# Design review: a minibinder against a bacterial AraC family regulator

The target is a bacterial transcriptional regulator of the AraC family, and the sequence used here may be only one domain of it.

Target sequence: MEELRSLIARHARPDLRTPIDDVLMSRAVRSEQGPSMTGTVLAFVAQGRKRIALGDRIYDYRAGQYLVASVDMPITGDYVGISPTTPALGIGIVLRPQAVTDLLLRHDLPPPTGTPEGLAVSDASPELADAVTRLARLVEQPRDAAALAPLIKQEILWRVLTGPQGAAVHQLGRSDSTLSHIAKAVSWIRANYASSFKVENVAKLAGMSESAFYRNFQAVTAMSPIQFQKQIRLQEARLLLATGRDITRISHQVGYDSPSQFSREYRRQFGVPPSRDTALTPEPAF

The binder is an 83-residue helical minibinder.

Starting sequence: MSELEKEIEEVIKIIEENFDLFNDEQKEAARELIEKLRSPDISEEKKRRILVLMPHVLKEINLHPDGPVSTVMLTNLLDVADD

Predicted complex (target, then binder):
């Protein structure tokens, strides 16, 4: 674990990027509350603690734990108890559905039952933590990385697939799974968030009756489809505020007819009205 | 070199290091943005707004390389510079 912390501290960038495809590293020295999408990722905590909200659900995870987001979902949250001398350190691995499919084709794993949650936290096994550390080490070994990073990524994926979050990861690798059908609906809502939609049409896109769609969408995302749309609208609005664009224009751009309704919902979501939100506005340098 | 100019060049370096993730439309927007960040015609306030937003845009690109939202984010940054 100390080696992993040291590697992340040396190599983390503001854009999260590393020289290894699909491997991301983060270092946070200040507590920030910014809008975020999860992506479809495995997030391993090497140092610190993070607390996030997905709808009404709160997830708290710390060093030695990992989070899997099997569907790209809107979250809010921040690091807990960090400072410049005790930064939060994490490593992320983008989960590709095809990589899961390839493993499932080579191995006879029983299909899961039920509809998994799209986001969950688990304790990392010693084997998973070791594989993550070996992957991170390759950032300093570019010759070895080309040959070995794909193999270690496959090992990590296998450990997750056969671990506590295997049901969600298994369904991620099957295009005909309930989770994959919900992911298709999520992708559509994200691309079309500014326009109103009829839930029955999105249920058809997901290949479900309306009642099954509501139930499965809630199980996966912890939100109704309309609540999900609102989260996306408000997160996009928060980013647009930093452009200096007029609040009334922003409210209409993200799909609100009423700027006053927009301001009330924004404040309910982020704790400040849009006119006073400084989270993404420029700050003076030290 | 000023503190702002140093920050600008660091962000430009990060933008350029991510070009392989950009489609053609995103590359065009990014090149135009770099040109504006180096331009003396753009105010320090506008440049600082772009510098604050750019890491968030790049995080989204690295998490969602195929996502349509990233193109909109880049064009919104150009609007800051053009205002």
């Amino acid at each position: 674990m100390e080696e992993l912390r040291s590697l992340i501290a040396r190599h983390a960038r503001p854009d999260l990027r590393t020289p290894i495809d699909d491997v991301l590293m983060s270092r946070a020295v200040r507590s920030e509350q910014g809008p975020s999408m999860t992506g479809t990722v495995l997030a391993f905590v090497a140092q610190g603690r993070k607390r996030i909200a997905l709808g009404d659900r709160i997830y708290d995870y710390r060093a030695g734990q990992y989070l899997v987001a099997s569907v790209d979902m809107p979250i809010t949250g921040d690091y807990v108890g960090i400072s410049p001398t005790t930064p939060a350190l994490g490593i992320g691995i983008v989960l590709r559905p095809q990589a899961v499919t390839d493993l499932l084709l080579r191995h006879d794993l029983p299909p899961p039952t039920g509809t998994p949650e799209g986001l969950a936290v688990s304790d990392a096994s010693p084997e998973l933590a070791d594989a993550v550390t070996r992957l991170a080490r390759l950032v300093e070994q570019p010759r070895d990385a080309a040959a070995l990073a794909p193999l270690i990524k496959q090992e990590i994926l296998w450990r997750v697939l056969t671990g506590p979050q295997g049901a969600a990861v298994h369904q991620l690798g099957r295009s005909d799974s309930t989770l994959s059908h919900i992911a298709k609906a999520v992708s559509w809502i994200r691309a079309n968030y500014a326009s109103s939609f009829k839930v029955e049409n999105v249920a058809k896109l997901a290949g479900m009756s309306e009642s099954a769609f509501y139930r499965n969408f809630q199980a996966v995302t912890a939100m109704s489809p309309i609540q999900f749309q609102k989260q996306i609208r408000l997160q996009e609005a928060r980013l647009l505020l930093a452009t200096g664009r007029d609040i009334t224009r922003i409210s209409h751009q993200v799909g609100y007819d009423s700027p006053s309704q927009f301001s009330r919902e924004y404040r309910r979501q982020f704790g400040v009205p849009p006119s006073r939100d400084t989270a993404l506005t420029p700050e003076p340098a030290f | 070199m000023s503190e702002l100019e140093k920050e600008i060049e660091e962000v430009i370096k990060i933008i350029e290091e991510n070009f392989d993730l950009f489609n053609d439309e995103q590359k065009e927007a990014a090149r135009e943005l770099i040109e504006k960040l180096r331009s003396p015609d753009i105010s320090e306030e506008k440049k600082r707004r772009i510098l604050v937003l750019m890491p968030h845009v790049l995080k989204e690109i690295n998490l969602h390389p195929d996502g349509p939202v990233s193109t909109v984010m880049l064009t919104n940054l150009l609007d800051v510079a053009d205002d």

The site includes the target's loop from R13 to R17, a patch around G39, D72 and R190, a helical stretch from L239 to T243 with R245 just beyond it, and the C-terminal loop around P282. In the starting design, binder helix 1 lies against the R13–R17 loop, helix 3 spans the site, and helix 4 meets target L240, T243 and R245.

All structures and binding effects described here are computed rather than measured. Each variant is made from the best design so far, called the incumbent, and is judged against it.

## Helices 1 and 3 at the target's N-terminal loop

The first variant, L63I, moves predicted binding upward and becomes the incumbent. Binder L63, at the end of helix 3, rests against target L24, whereas the isoleucine rests against target L16. The two side chains are equally large and similarly hydrophobic, so the gain probably comes from shape, with branching closer to the backbone suiting this spot.

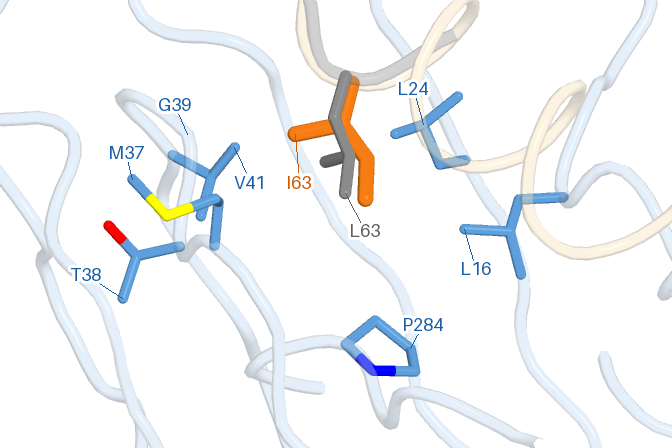
L63I is shown with the old side chain in gray, the new one in orange, and target residues including L16, L24 and M37 in blue. Dashes in these pictures mark polar contacts in a single prediction; the text follows the consensus of the predictions, so the two can differ.

E17D seems not to matter for predicted binding, and the incumbent stays. In binder helix 1, E17 forms a salt bridge with target R13 and a backbone hydrogen bond to target R17. The shorter aspartate keeps the salt bridge but drops the hydrogen bond, which suggests that either acid can serve here.

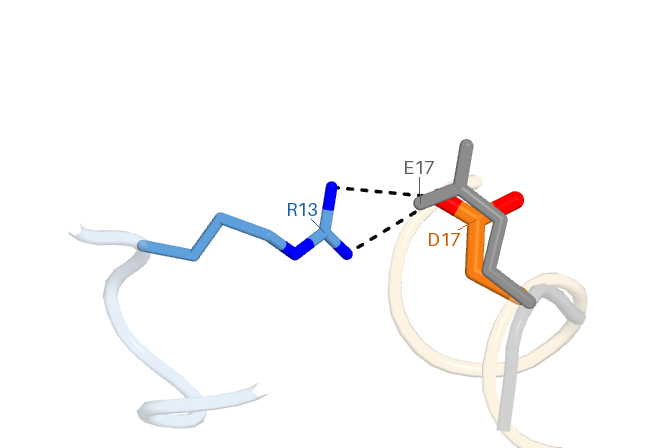
E17D is shown beside target R13.

## Helix 3 and the following loop across the middle of the site

With H56N, predicted binding suffers, and the mutation is dropped. Binder H56, in helix 3, hydrogen-bonds to the backbone of target L280 and lies against L280, T281 and P282. Asparagine preserves the hydrogen bond but packs only against P282, and binder H64 loses its hydrogen bonds to target G39 and R190. The histidine ring appears to offer useful surface that a small amide cannot.

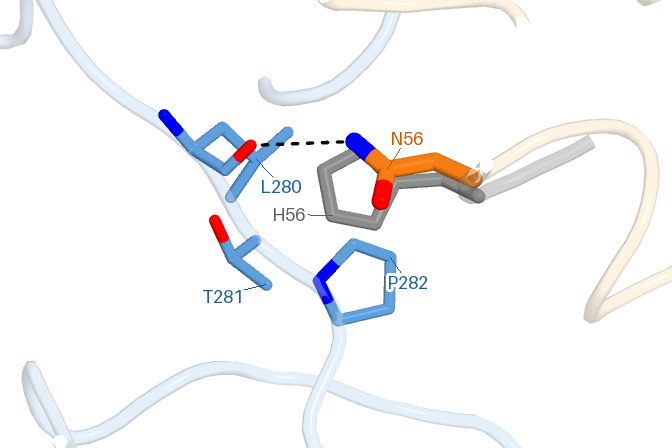
H56N is shown with target L280, T281 and P282.

K59F and V69R together move predicted binding in no clear direction, so neither is kept. In helix 3, the phenylalanine gives up the lysine's contacts with target P14 and D15, keeps L16, and reaches S36, P282 and P284. Binder V69, in the following loop, leans on target R190. Arginine there gains a salt bridge with target E236 but puts a positive charge next to R190. Gains and losses may cancel, although neither mutation is tested alone.

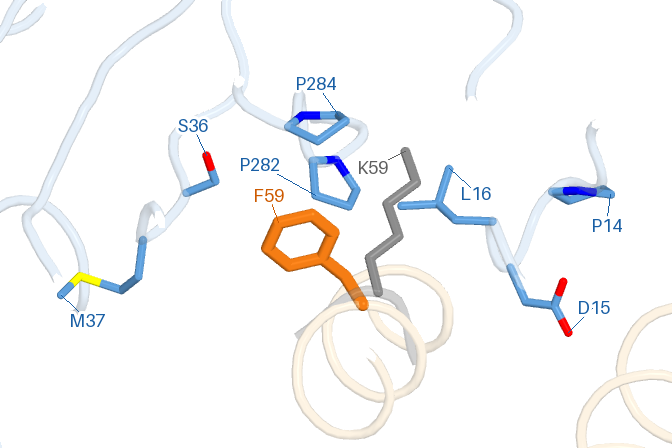
K59F is shown among target residues including L16, S36, P282 and P284.

The pairing of V52A with N62S seems to hurt modelled binding and is set aside. Both mutations shorten side chains in helix 3. Binder V52 sits against target L280, while alanine only grazes target A242. Serine keeps the hydrogen bond that binder N62 makes to the backbone of target D15, but binder K59 loses contact with target P14 and D15. Thinner packing is a plausible cause, and either mutation could be responsible.

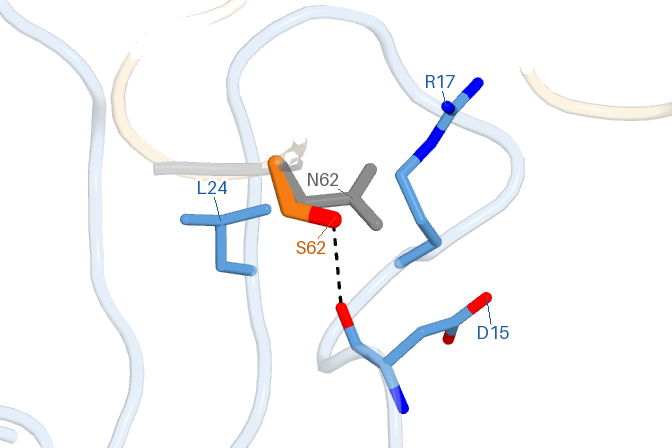
N62S is shown with target D15, R17 and L24.

As for H64Y, predicted binding suffers, and the histidine stays. Binder H64, in the loop just after helix 3, nestles against target G39 and D72 and hydrogen-bonds to D72, R190 and the G39 backbone. Tyrosine keeps the packing and the D72 bond and adds a bond to the target T40 backbone. It touches R190 but no longer hydrogen-bonds to it or to G39, and binder D66 loses its salt bridge with target R96. The longer side chain probably disturbs a polar network that histidine fits.

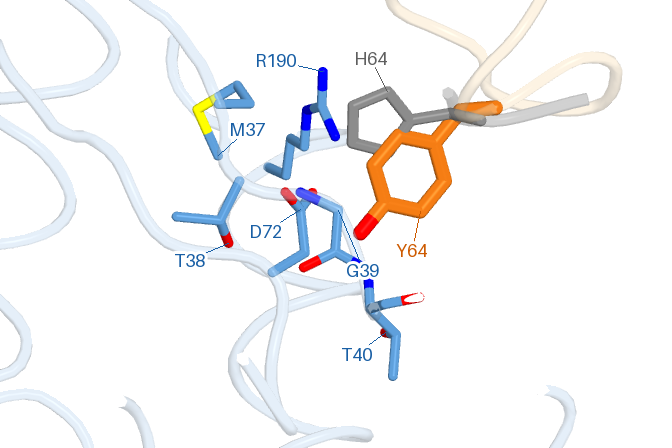
H64Y is shown with target residues including G39, T40, D72 and R190.

L53F sends predicted binding downward and is not carried forward. Binder L53, in helix 3, lies on target A242 and T243. Phenylalanine keeps T243 but trades A242 for L239, while binder H56 stops packing against target L280. Both side chains are hydrophobic, so the likely problem is the bulk or rigidity of the ring.

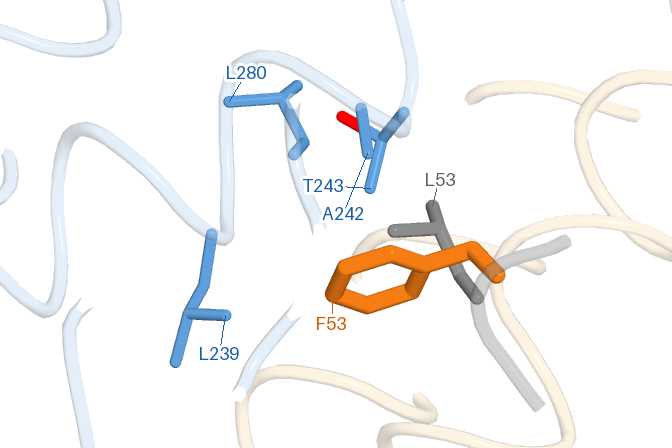
L53F is shown with target L239, A242, T243 and L280.

H56E combined with E60L appears to weaken predicted binding, leaving the incumbent in place. Glutamate at binder position 56 still touches target T281 and P282 but loses the histidine's hold on L280. One turn along helix 3, leucine replaces the salt bridge between binder E60 and target R190 with a glancing contact to target L239. Both losses could contribute, and this variant does not separate them.

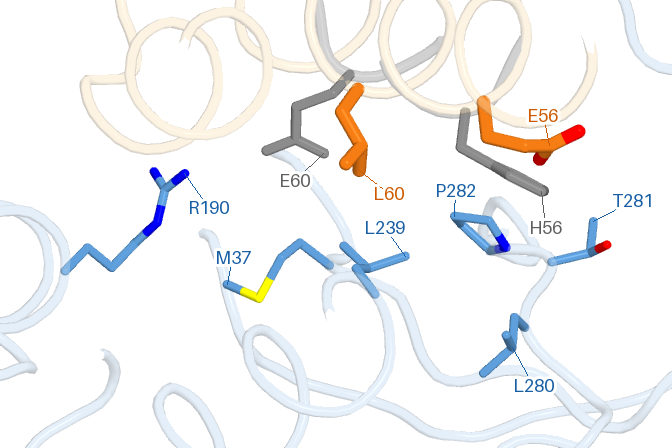
H56E and E60L are shown with target residues including R190, L239, L280 and P282.

## Contacts along the target's R13–R17 loop

In the case of I14E with D83S, predicted binding suffers badly, and both are discarded. In the incumbent, binder I14 of helix 1 presses against target P14 and D15, while the binder's terminal D83 has no lasting contact. The variant cannot be placed reliably on the target, so its contacts are unknown. One reasonable inference is that glutamate removes hydrophobic packing and brings a negative charge against target D15, though a role for D83S is not excluded.

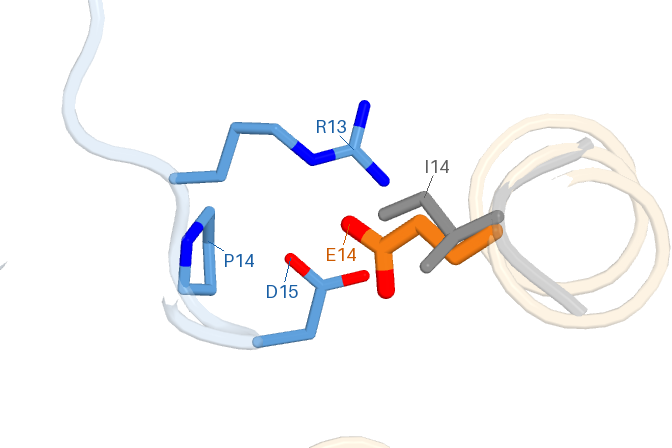
I14E is shown with target R13, P14 and D15.

For E17Q with L21G, the predicted direction is downward, and the incumbent holds. Glutamine turns the salt bridge with target R13 into a hydrogen bond. Binder L21 only brushes target R17, and glycine makes no steady contact at all. Target R17 also loses its hydrogen bond with binder N18 and its salt bridge with binder D20. The missing charge may matter, or glycine may loosen helix 1 and unsettle these neighbours.

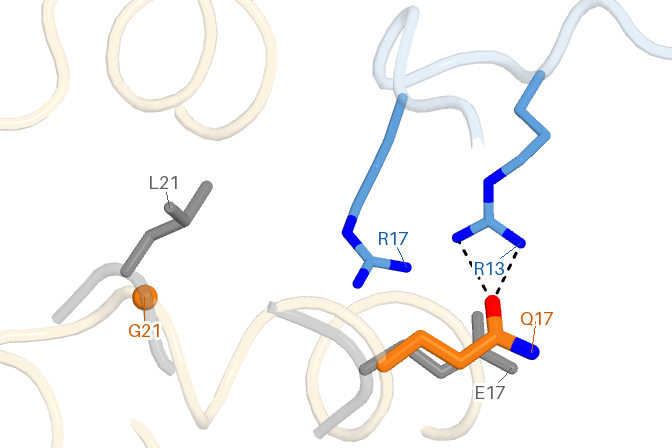
E17Q and L21G are shown with target R13 and R17.

P55M with K59Q seems to help predicted binding a great deal, and this variant becomes the incumbent. Binder P55, in helix 3, hardly reaches target P14, whereas methionine lies against both P14 and D15. Glutamine keeps the lysine's packing against target D15 and L16 and makes a hydrogen bond to the P14 backbone. Binder H56 meanwhile shifts its packing from target L280 to L239. The pair probably grips the loop more closely, and removing a proline may also steady the helix. Neither mutation can be credited alone.

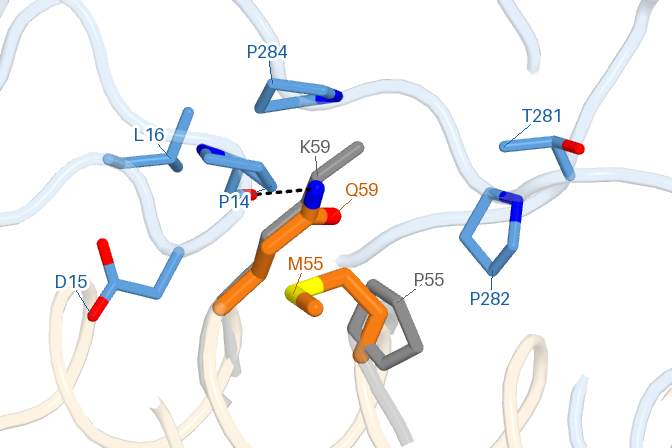
P55M and K59Q are shown with target residues including P14, D15 and L16.

## Polar contacts of helices 3 and 4

When E60G and D83Q are made together, predicted binding suffers, and neither is retained. Glycine removes the salt bridge from binder helix 3 to target R190 and offers nothing in its place. At the binder's C-terminus, where aspartate has no stable partner, glutamine only skims target R245. The lost salt bridge is the likelier cause, consistent with the variant containing E60L, although glycine may also weaken the helix.

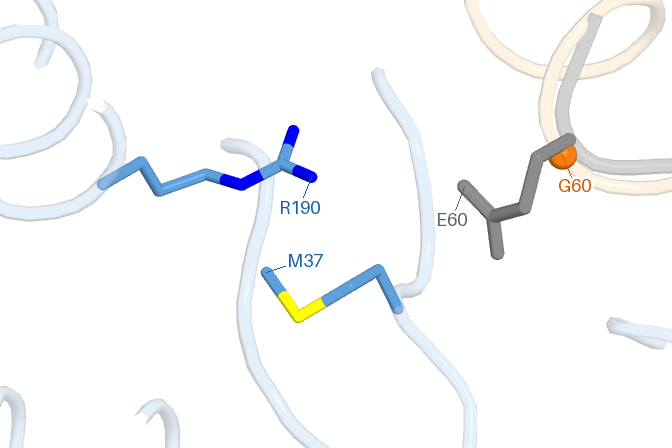
E60G is shown with target M37 and R190.

L21K with D79E leaves predicted binding about level, so the incumbent is unchanged. In helix 1, lysine replaces a marginal leucine contact with a positive charge near target R17. In helix 4, glutamate keeps the salt bridge that binder D79 makes with target R245 but not the packing against it. Both changes may be tolerated, or their effects may offset each other.

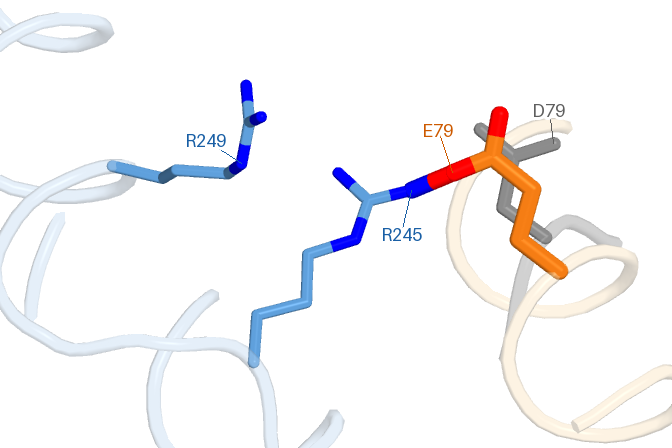
D79E is shown with target R245 and R249.

N62Y seems to hurt predicted binding severely and is rejected. Binder N62, in helix 3, hydrogen-bonds to the backbone of target D15 and rests against target R17. Tyrosine also bonds to D15, though no longer to its backbone, and spreads over target D15, R17 and L24. Elsewhere, binder I14 loses target P14, binder D20 loses its salt bridge with target R17, and binder L53 loses target A242, while binder R49 gains contacts with target A242 and T243. The large ring probably shifts the binder's seating, so that extra local contact comes at a cost across the interface.

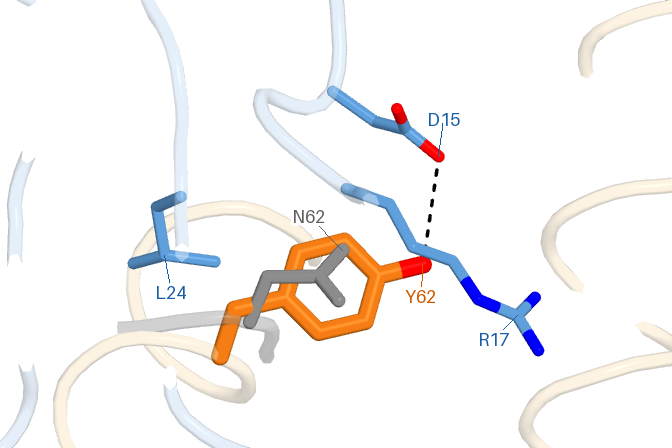
N62Y is shown with target D15, R17 and L24.

## The whole interface

The best design overall carries L63I, P55M and K59Q. It is predicted to bind far better than the starting design, and its interface is modelled with confidence.

Final sequence: MSELEKEIEEVIKIIEENFDLFNDEQKEAARELIEKLRSPDISEEKKRRILVLMMHVLQEINIHPDGPVSTVMLTNLLDVADD

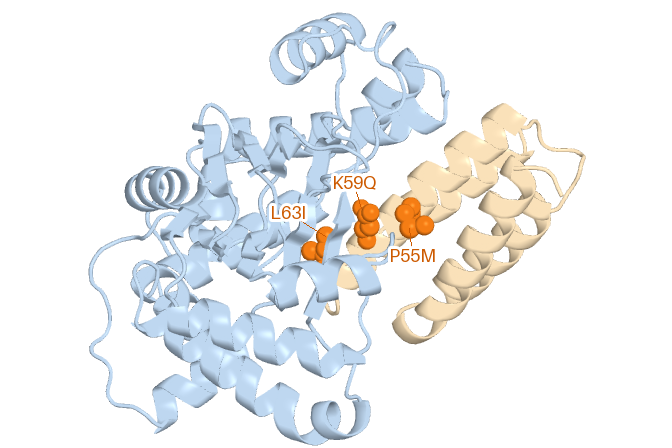
The final complex is shown with the target in pale blue, the binder in pale orange, and the side chains that differ from the start as orange spheres.

The predictions favor a binder that fits closely around the target's R13–R17 loop. Hydrophobic side chains at binder I14, M55 and I63 cover target P14 to L16, while the amides of binder Q59 and N62 hydrogen-bond to the loop's backbone, and binder N18 bonds to target D15 and R17.

They also favor acids opposite the target's arginines: binder E17 faces target R13, and binder D20, E60, D66 and D79 face target R17, R190, R96 and R245, respectively. Either acid appears acceptable at binder positions 17 and 79. Variants that remove the charge at 17 or 60 fare worse, though each carries a second mutation. On the other side of the site, the models prefer leucine at binder position 53 and histidine at 56, with helix 4 covering target L239, L240 and T243. Histidine is also preferred at binder position 64, beside target G39.

The predictions argue against large aromatic replacements at binder positions 53, 64 and especially 62, and against shrinking H56. Less directly, the paired mutations warn against an acid at binder position 14, glycine at 21 or 60, and trimming 52 and 62 together.